The target is the lactose/cellobiose-specific IIB subunit of a PTS system from Anaerofustis.

Target sequence: MITVLVVCGSGVATSTLASEKLKSLCKDENIEIDTYQCKTSDAKARKKMIDPDIIVTTTNMNEEFDIPVINGKALISEVGIKEFKLEFFEAMVKLLGSKSSSVQNG

Starting nanobody, numbered sequentially along the chain: EVQLVESGGGLVQPGGSLTLSCAASGSTFTFIFMAWYRQAPGKKRELVAGILINGFTAYADSVKGRFTISRDNAKNSVYLQMNSLRAEDTAVYYCAVADPGRTTVGHWGQGTLVTVSS

The two are predicted to dock like this:
Amino acid sequence: MITVLVVCGSGVATSTLASEKLKSLCKDENIEIDTYQCKTSDAKARKKMIDPDIIVTTTNMNEEFDIPVINGKALISEVGIKEFKLEFFEAMVKLLGSKSSSVQNG
Amino acid sequence: EVQLVESGGGLVQPGGSLTLSCAASGSTFTFIFMAWYRQAPGKKRELVAGILINGFTAYADSVKGRFTISRDNAKNSVYLQMNSLRAEDTAVYYCAVADPGRTTVGHWGQGTLVTVSS
């Protein structure tokens, strides 16, 4: 199952809202995901602890990560949802394809 | 039991076109992820193109603009239209699918050889 770390600059309520909207958006497309949430300041530690597949952030982050980091401000503002879906699901296709390739190390 | 059968491979000249087809049998459900991979001699298997149940696609940079993946859910089939073929496209092409609710490819075809040679 795809695991997403949702990162917000505000408090827990904002990250919870973004996480729930992301899960609902995926469910409407017949795709289930696991989500975890944290503040921006905790992102590095939570990424190490959870080992997520994708990071979705509603705030600017200065840190670079070795997994996709996607701008999810649309999950809160509801402006630009179509563009977010394109970016998020394209990343999901690449992630699914990459996981399958690594299984075939023969 | 799911079985994948690829077809459409063959010998073609550079600049030519081929259409690969893959039909899944033994399943009554629609796959969440369908994809084409390829493996050239002495190289690792690589993703060529993938398509989700919701129609979103992605392509390897080396094939973007030349290859098009599509799917027909009623026939449990996935297709790869290959245009402007080059010698470096020579490989065995594999169809692969992931079951609903799974994020890992669960089934692979046996492969179809595509040779691009002048």
């Amino acid at each position: 199952m795809i695991t997403v770390l949702v990162v917000c600059g505000s408090g827990v309520a904002t990250s919870t809202l973004a996480s729930e909207k992301l899960k609902s958006l995926c469910k409407d497309e017949n795709i289930e995901i696991d989500t975890y949430q944290c503040k921006t300041s905790d992102a590095k530690a939570r990424k190490k602890m959870i080992d997520p597949d994708i990071i979705v952030t509603t705030t600017n982050m200065n840190e670079e990560f070795d997994i996709p980091v996607i701008n999810g401000k649309a999950l809160i503002s509801e402006v630009g949802i179509k563009e977010f879906k394109l970016e998020f699901f394209e990343a999901m296709v690449k992630l699914l394809g990459s996981k399958s390739s690594s299984v075939q190390n023969g | 039991e799911v079985q994948l059968v690829e077809s459409g491979g063959g010998l073609v000249q550079p600049g030519g076109s081929l259409t690969l087809s893959c039909a899944a049998s033994g399943s009554t459900f629609t796959f969440i992820f369908m994809a084409w991979y390829r493996q050239a001699p002495g190289k690792k298997r690589e993703l060529v193109a993938g398509i989700l149940i919701n129609g979103f696609t992605a392509y390897a940079d080396s094939v973007k603009g030349r290859f098009t993946i599509s799917r027909d859910n009623a026939k449990n089939s996935v297709y790869l239209q290959m245009n402007s073929l080059r010698a470096e496209d020579t490989a065995v092409y594999y169809c692969a699918v992931a079951d609903p609710g799974r994020t890992t490819v669960g089934h692979w075809g046996q492969g179809t050889l595509v040779t691009v040679s002048s």

All structures and outcomes here are computational predictions, and none has been measured.

The first variant makes the change Ala58→Tyr in the binder's CDR2, where alanine rests against target Val93 and Lys94. Swap in tyrosine and the nanobody is predicted to bind much like the starting design. The ring touches the same residues as the methyl group did, so the extra bulk seems to add little. Ala58 stays.

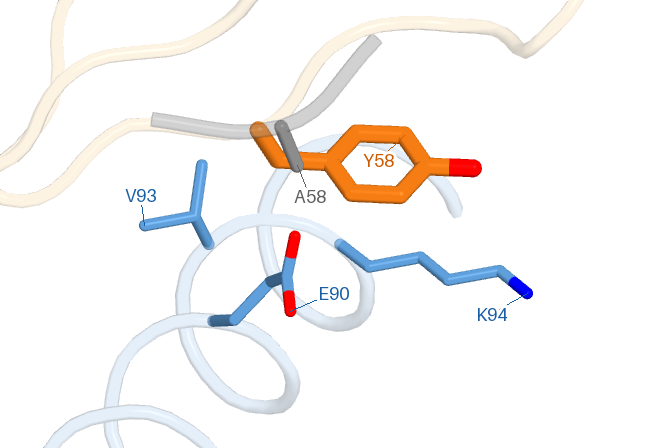
Ala58→Tyr, with the old side chain in gray, the new one in orange, and target Glu90, Val93 and Lys94 in blue. Here and below, any dashes link polar atoms that lie close in one sampled model; the text counts only contacts that most of the models share.

Consider Phe33→Ala in CDR1, which removes a ring lying across target Val93, Leu96 and Gly97. Relative to the starting design, predicted affinity is lowered. Alanine reaches only Leu96 and the pose shifts: binder Thr104 meets target Lys99, while binder Val105 moves from target Ser100 to Leu96. The ring probably helps seat the nanobody on this helix, and it is kept.

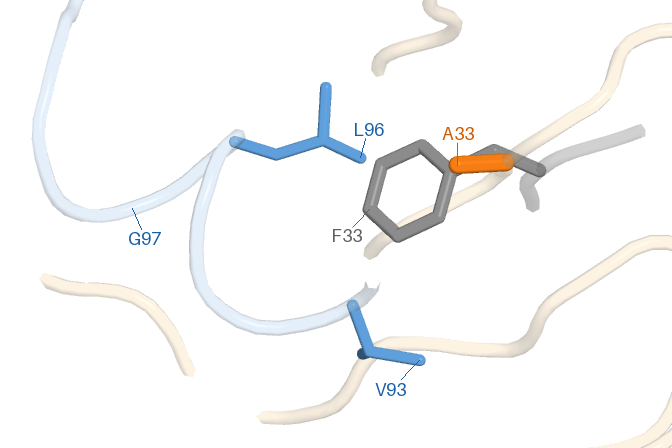
Phe33→Ala beside target Val93, Leu96 and Gly97.

The next variant pairs Phe56→Tyr in CDR2 with Thr103→Trp in CDR3. The phenylalanine lies against target Lys85, Leu86 and Phe89, and the threonine against Met1, Ile2 and Leu96. If this pair is tested, it should come out ahead of the starting design. Tyrosine keeps the same partners, while tryptophan adds target Ile31 and Met92. Either the added hydroxyl or the broader hydrophobic contact could be responsible, and this comparison cannot separate them. Both changes go into the best design so far.

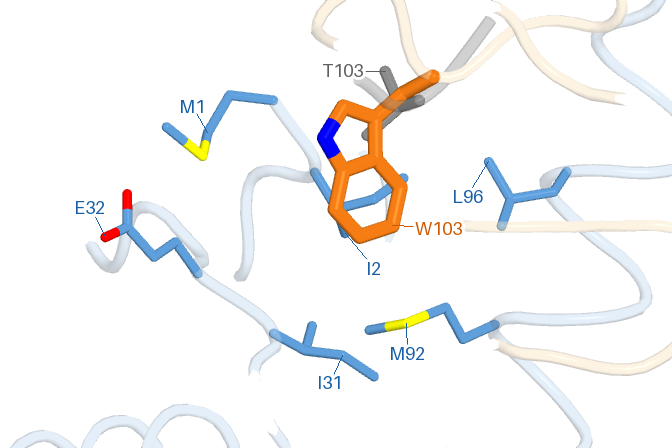
Thr103→Trp among target Met1, Ile2, Ile31, Met92 and Leu96.

Gly50→Phe in CDR2 comes together with Thr104→Ser in CDR3. The glycine only grazes target Val93, and the threonine leans on target Lys99. Swap in both and the nanobody ends up a far weaker binder in the prediction. No reliable pose emerges, so there are no new contacts to read. I suspect there is no room for a ring at position 50, though the serine may also contribute. Neither change is kept.

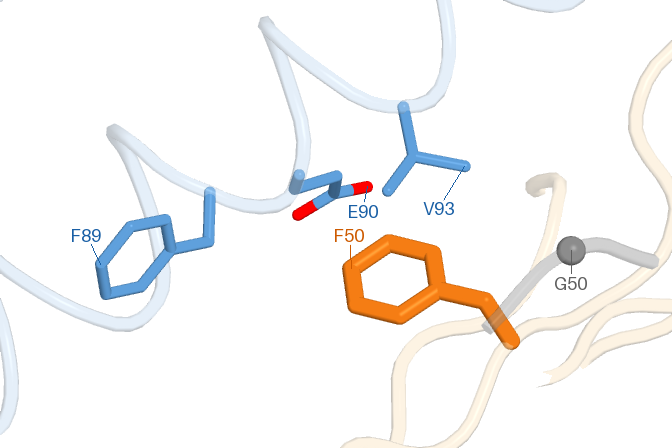
Gly50→Phe with target Phe89, Glu90 and Val93.

Consider Ala58→Ser, at a CDR2 alanine that now touches target Glu90 as well as Val93 and Lys94. Relative to the best design so far, computed affinity is essentially unchanged. Serine holds on to Val93 and Lys94 but leaves Glu90, and the salt bridge from binder framework Lys64 to Glu90 goes too. That bridge apparently counts for little. Alanine is retained.

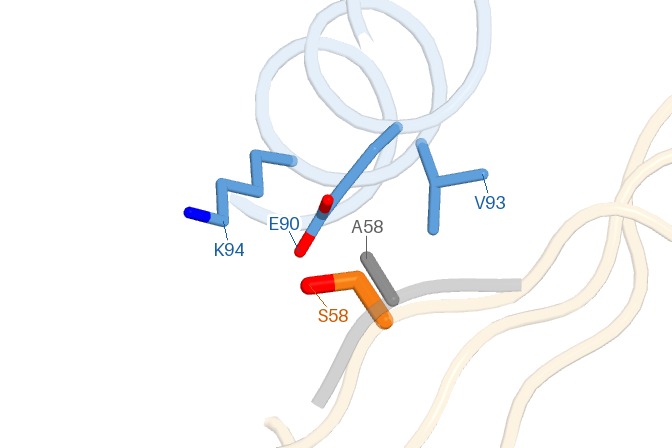
Ala58→Ser near target Glu90, Val93 and Lys94.

Gly50→Ala adds just a methyl group where CDR2 brushes target Val93. If this variant is tested, it should fall behind the best design so far. Alanine itself still hardly touches Val93, but binder Phe33 loses that residue and the Lys64 salt bridge opens, although binder framework Tyr37 gains contact with target Ser100 and Ser101. Even a small side chain seems to disturb the neighboring packing, which would fit the phenylalanine variant too. Gly50 stays.

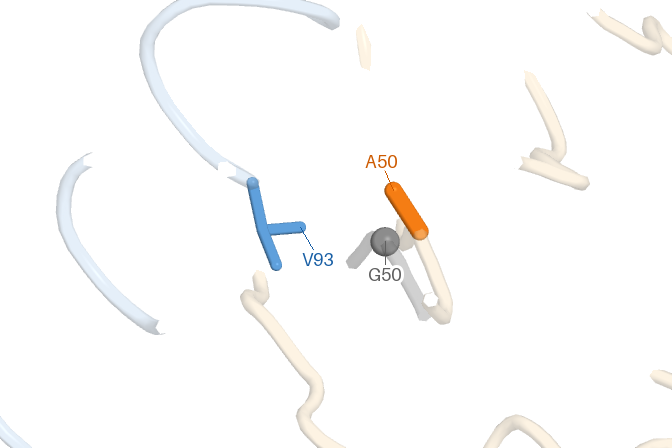
Gly50→Ala next to target Val93.

Asn54→Leu and Tyr56→Ser are made together in CDR2. The asparagine contacts target Glu29 and Ile31, and the tyrosine covers Lys85, Leu86 and Phe89. Swap in the pair and the modelled binding ends up weaker. Leu54 lies against target Asp28 and Glu29, with a backbone hydrogen bond to Glu29. Ser56 also hydrogen-bonds to Glu29 but keeps only Phe89 of the ring's partners. Nearby, binder Ile53 gains target Glu29 and binder Leu52 loses target Met92. The new hydrogen bonds may not repay the lost aromatic packing, though this variant alone cannot assign the blame. It is set aside.

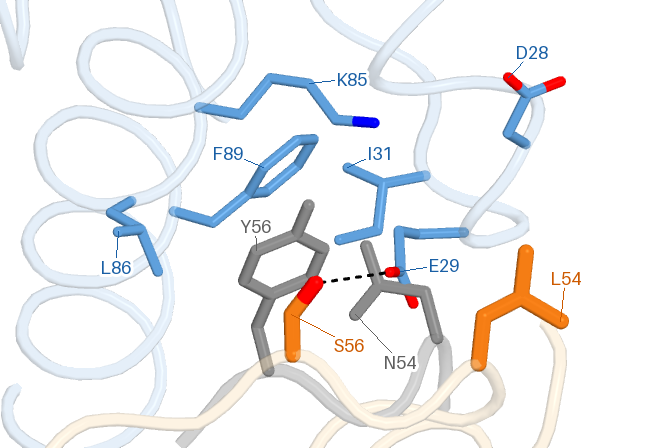
Asn54→Leu and Tyr56→Ser with target Asp28, Glu29, Ile31, Lys85, Leu86 and Phe89.

Consider Phe33→Glu in CDR1 with Leu52→Lys in CDR2. The phenylalanine covers target Val93, Leu96 and Gly97, and the leucine sits against Phe89, Met92 and Val93. Relative to the best design so far, predicted affinity drops sharply, and the nanobody cannot be placed with confidence. Both changes bring a charge to a hydrophobic helix face, where the cost of shedding water probably goes unrepaid. Neither is carried forward.

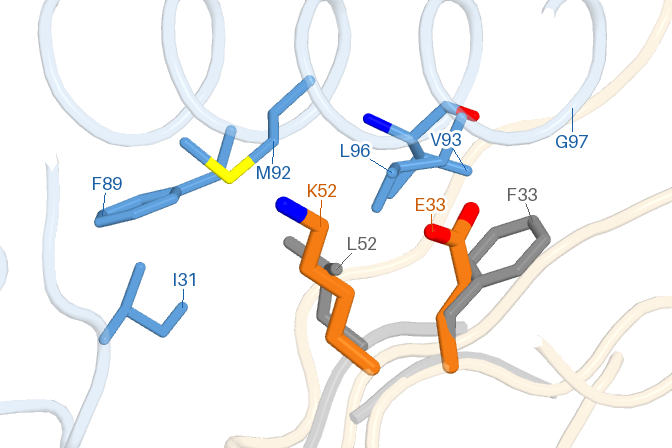
Phe33→Glu and Leu52→Lys laid onto the earlier design's pose, with target Phe89, Met92, Val93, Leu96 and Gly97.

Phe33→Met and Tyr56→Arg replace the CDR1 ring on target Val93, Leu96 and Gly97 and the CDR2 ring on Lys85, Leu86 and Phe89. If this combination is tested, it should finish far behind the best design so far. The modelled complex is too uncertain to give contacts. Flexible chains may be poor substitutes for flat rings along this helix, but the share of each change is unknown. Both rings stay.

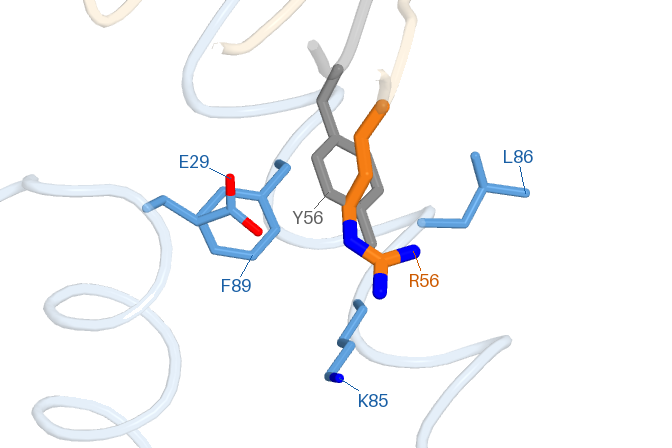
Tyr56→Arg with target Glu29, Lys85, Leu86 and Phe89.

Leu52→Phe and Asn54→Tyr put rings into CDR2, where the leucine touches target Phe89, Met92 and Val93 and the asparagine touches Glu29 and Ile31. Swap them in and the expected result is a weaker binder. Phe52 adds Ile31 to the leucine's partners, while Tyr54 keeps only Glu29. Further off, target Gly97 loses both its contact with binder Phe33 and its backbone hydrogen bond to binder Tyr37, and the Lys64 salt bridge breaks. The combined bulk may ease the rest of the nanobody out of position, and the pair is dropped.

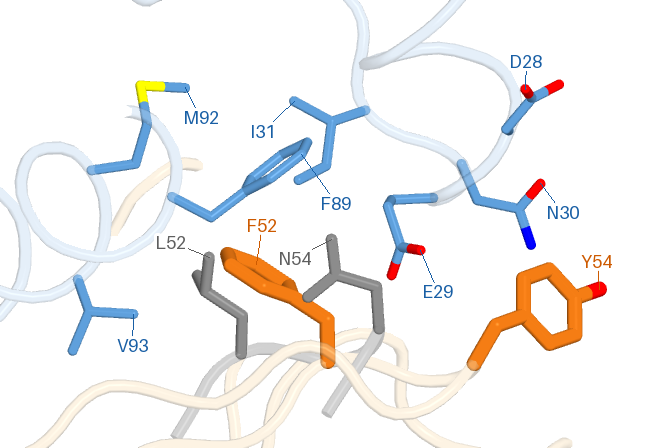
Leu52→Phe and Asn54→Tyr among target Glu29, Ile31, Phe89, Met92 and Val93.

Consider Tyr56→Ile, which trades the CDR2 ring on target Lys85, Leu86 and Phe89 for a branched aliphatic chain. Against the best design so far, computed affinity is lowered. Isoleucine keeps Leu86 and Phe89 but touches Glu90 in place of Lys85. Binder Phe33 loses target Gly97, binder Leu52 loses target Met92, and binder Lys64 comes near the like charge of target Lys94. Hydrophobicity alone seems insufficient here, and the ring's shape or reach probably matters. Tyr56 remains.

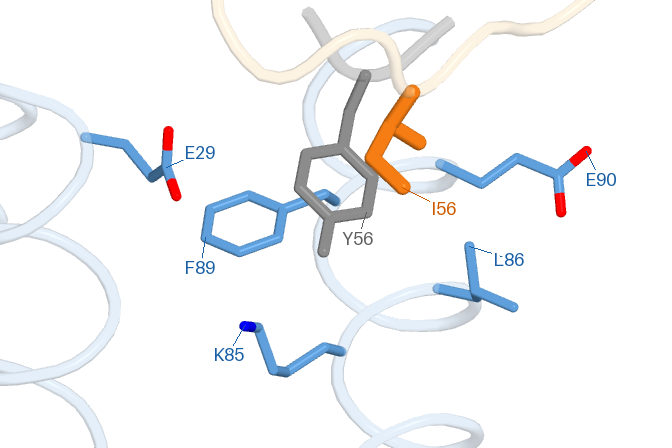
Tyr56→Ile beside target Lys85, Leu86, Phe89 and Glu90.

Thr104→Glu places an acid in CDR3 where threonine rests on target Lys99. If it is tested, it should come out about level with the best design so far. Glutamate touches the same lysine without forming a salt bridge, perhaps because both charges are well satisfied by water. Threonine is kept.

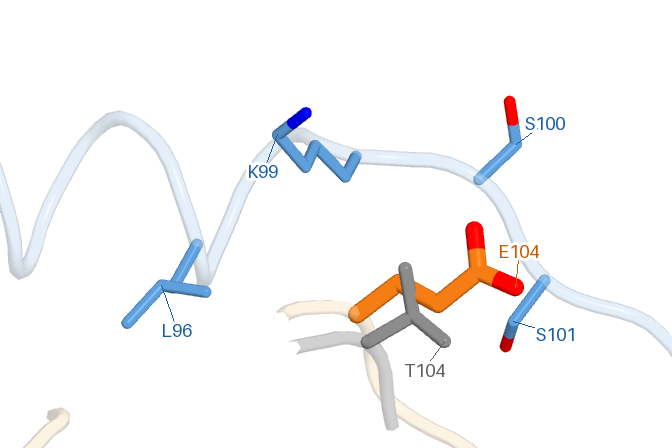
Thr104→Glu with target Leu96, Lys99, Ser100 and Ser101.

Asn54→Leu now comes alone, replacing the CDR2 asparagine that contacts target Glu29 and Ile31. Swap in leucine and the nanobody ends up a far stronger predicted binder. Leu54 again settles against target Asp28 and Glu29 and makes the backbone hydrogen bond to Glu29. Binder Ile32 gains target Asn30, binder Tyr37 gains target Ser101, and binder Leu52 exchanges target Met92 for Glu29. Leucine can lie along the carbon portions of acidic side chains, which may position the loop for that hydrogen bond. This becomes the best design so far, and it points to Ser56 as the liability in the earlier pairing.

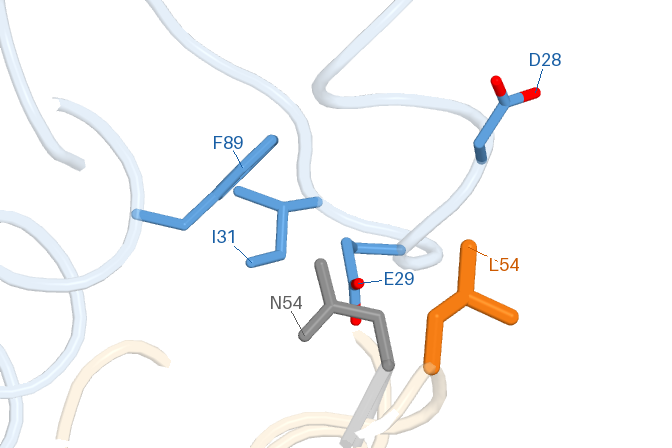
Asn54→Leu with target Asp28, Glu29, Ile31 and Phe89.

Consider Trp103→Thr, restoring the original CDR3 residue where tryptophan spreads over target Met1, Ile2, Ile31, Met92 and Leu96. Relative to the best design so far, predicted affinity is raised. Threonine touches only Ile31 and Leu96, but binder Ile32 now reaches target Ile31 and binder Ile53 reaches target Glu29. The smaller residue may let the other loops close in, at least with Leu54 present. It also suggests that Tyr56 drove the earlier joint gain, although the background differed. Thr103 is carried forward.

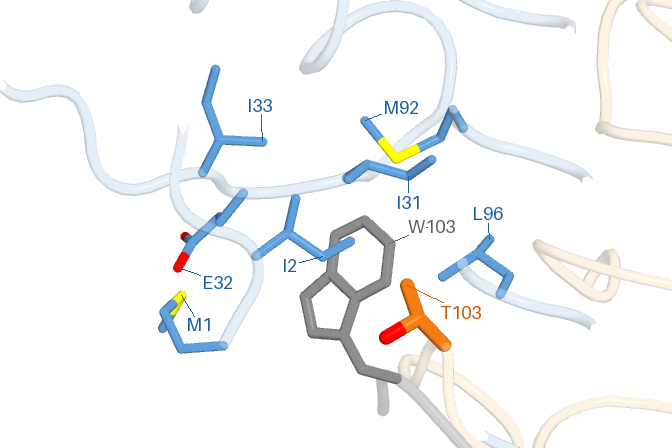
Trp103→Thr among target Met1, Ile2, Ile31, Met92 and Leu96.

Tyr56→Glu puts a carboxylate in place of the CDR2 ring on target Lys85, Leu86 and Phe89. If this change is tested, it should trail the best design so far by a wide margin. Glutamate retains only Phe89 and sits near the negative charge of target Glu29, which binder Ile53 no longer touches. Repulsion probably compounds the loss of the ring, and tyrosine stays.

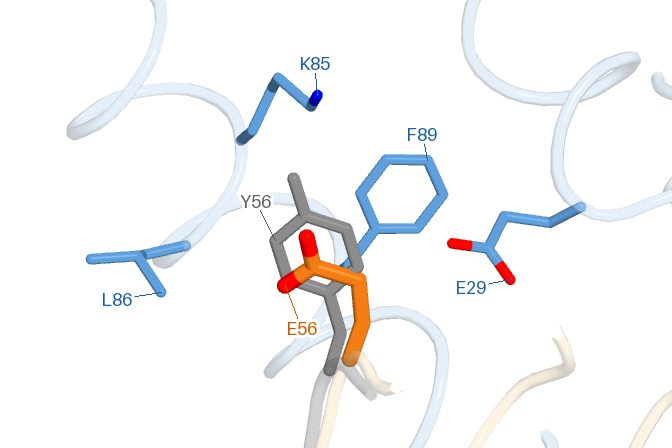
Tyr56→Glu near target Glu29, Lys85, Leu86 and Phe89.

Tyr59→His alters a CDR2 residue that makes only glancing contact with target Lys94. Swap in histidine and the nanobody is expected to bind much like the best design so far. Histidine is equally peripheral, which likely explains the indifference, and the change is not adopted.

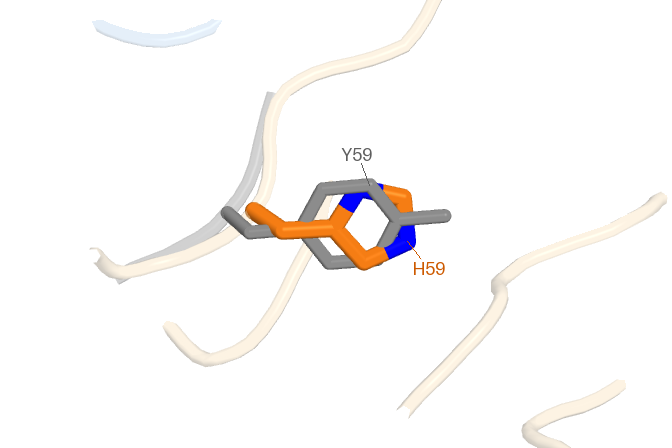
Tyr59→His, with no target residue close enough to be drawn.

The best design overall carries Asn54→Leu and Phe56→Tyr, with position 103 back at threonine. It is predicted to bind far better than the starting design, and its interface is modelled with confidence.

Final sequence: EVQLVESGGGLVQPGGSLTLSCAASGSTFTFIFMAWYRQAPGKKRELVAGILILGYTAYADSVKGRFTISRDNAKNSVYLQMNSLRAEDTAVYYCAVADPGRTTVGHWGQGTLVTVSS

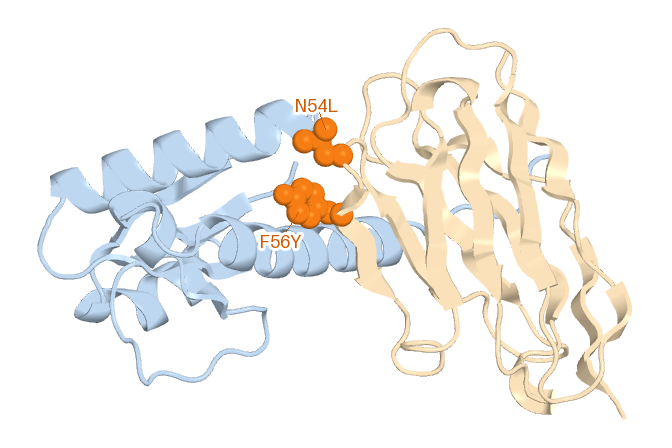
The whole final complex, with the target in pale blue, the binder in pale orange, and binder Leu54 and Tyr56 as orange spheres.

The predictions favor a binder that covers the largely hydrophobic helix face from target Lys85 to Gly97 while holding the neighboring stretch from Asp28 to Ile31. On the helix, that means aromatic rings at binder positions 33 and 56: phenylalanine over target Val93, Leu96 and Gly97, and probably tyrosine for preference over Lys85, Leu86 and Phe89. Between them, the favored design keeps leucine at 52 and glycine at 50, while framework Tyr37 hydrogen-bonds to the backbone of target Gly97. The clearest single gain comes from leucine at binder position 54, with its backbone hydrogen bond to target Glu29, and alongside it threonine suits position 103 better than tryptophan.

Binder positions 58, 59 and 104 accept the substitutions tried without predicted benefit. The models argue against removing either ring, adding a side chain at 50, or placing an acid at 56 near target Glu29. On the evidence of paired changes, they also disfavor charges at 33 and 52 and added rings at 52 and 54.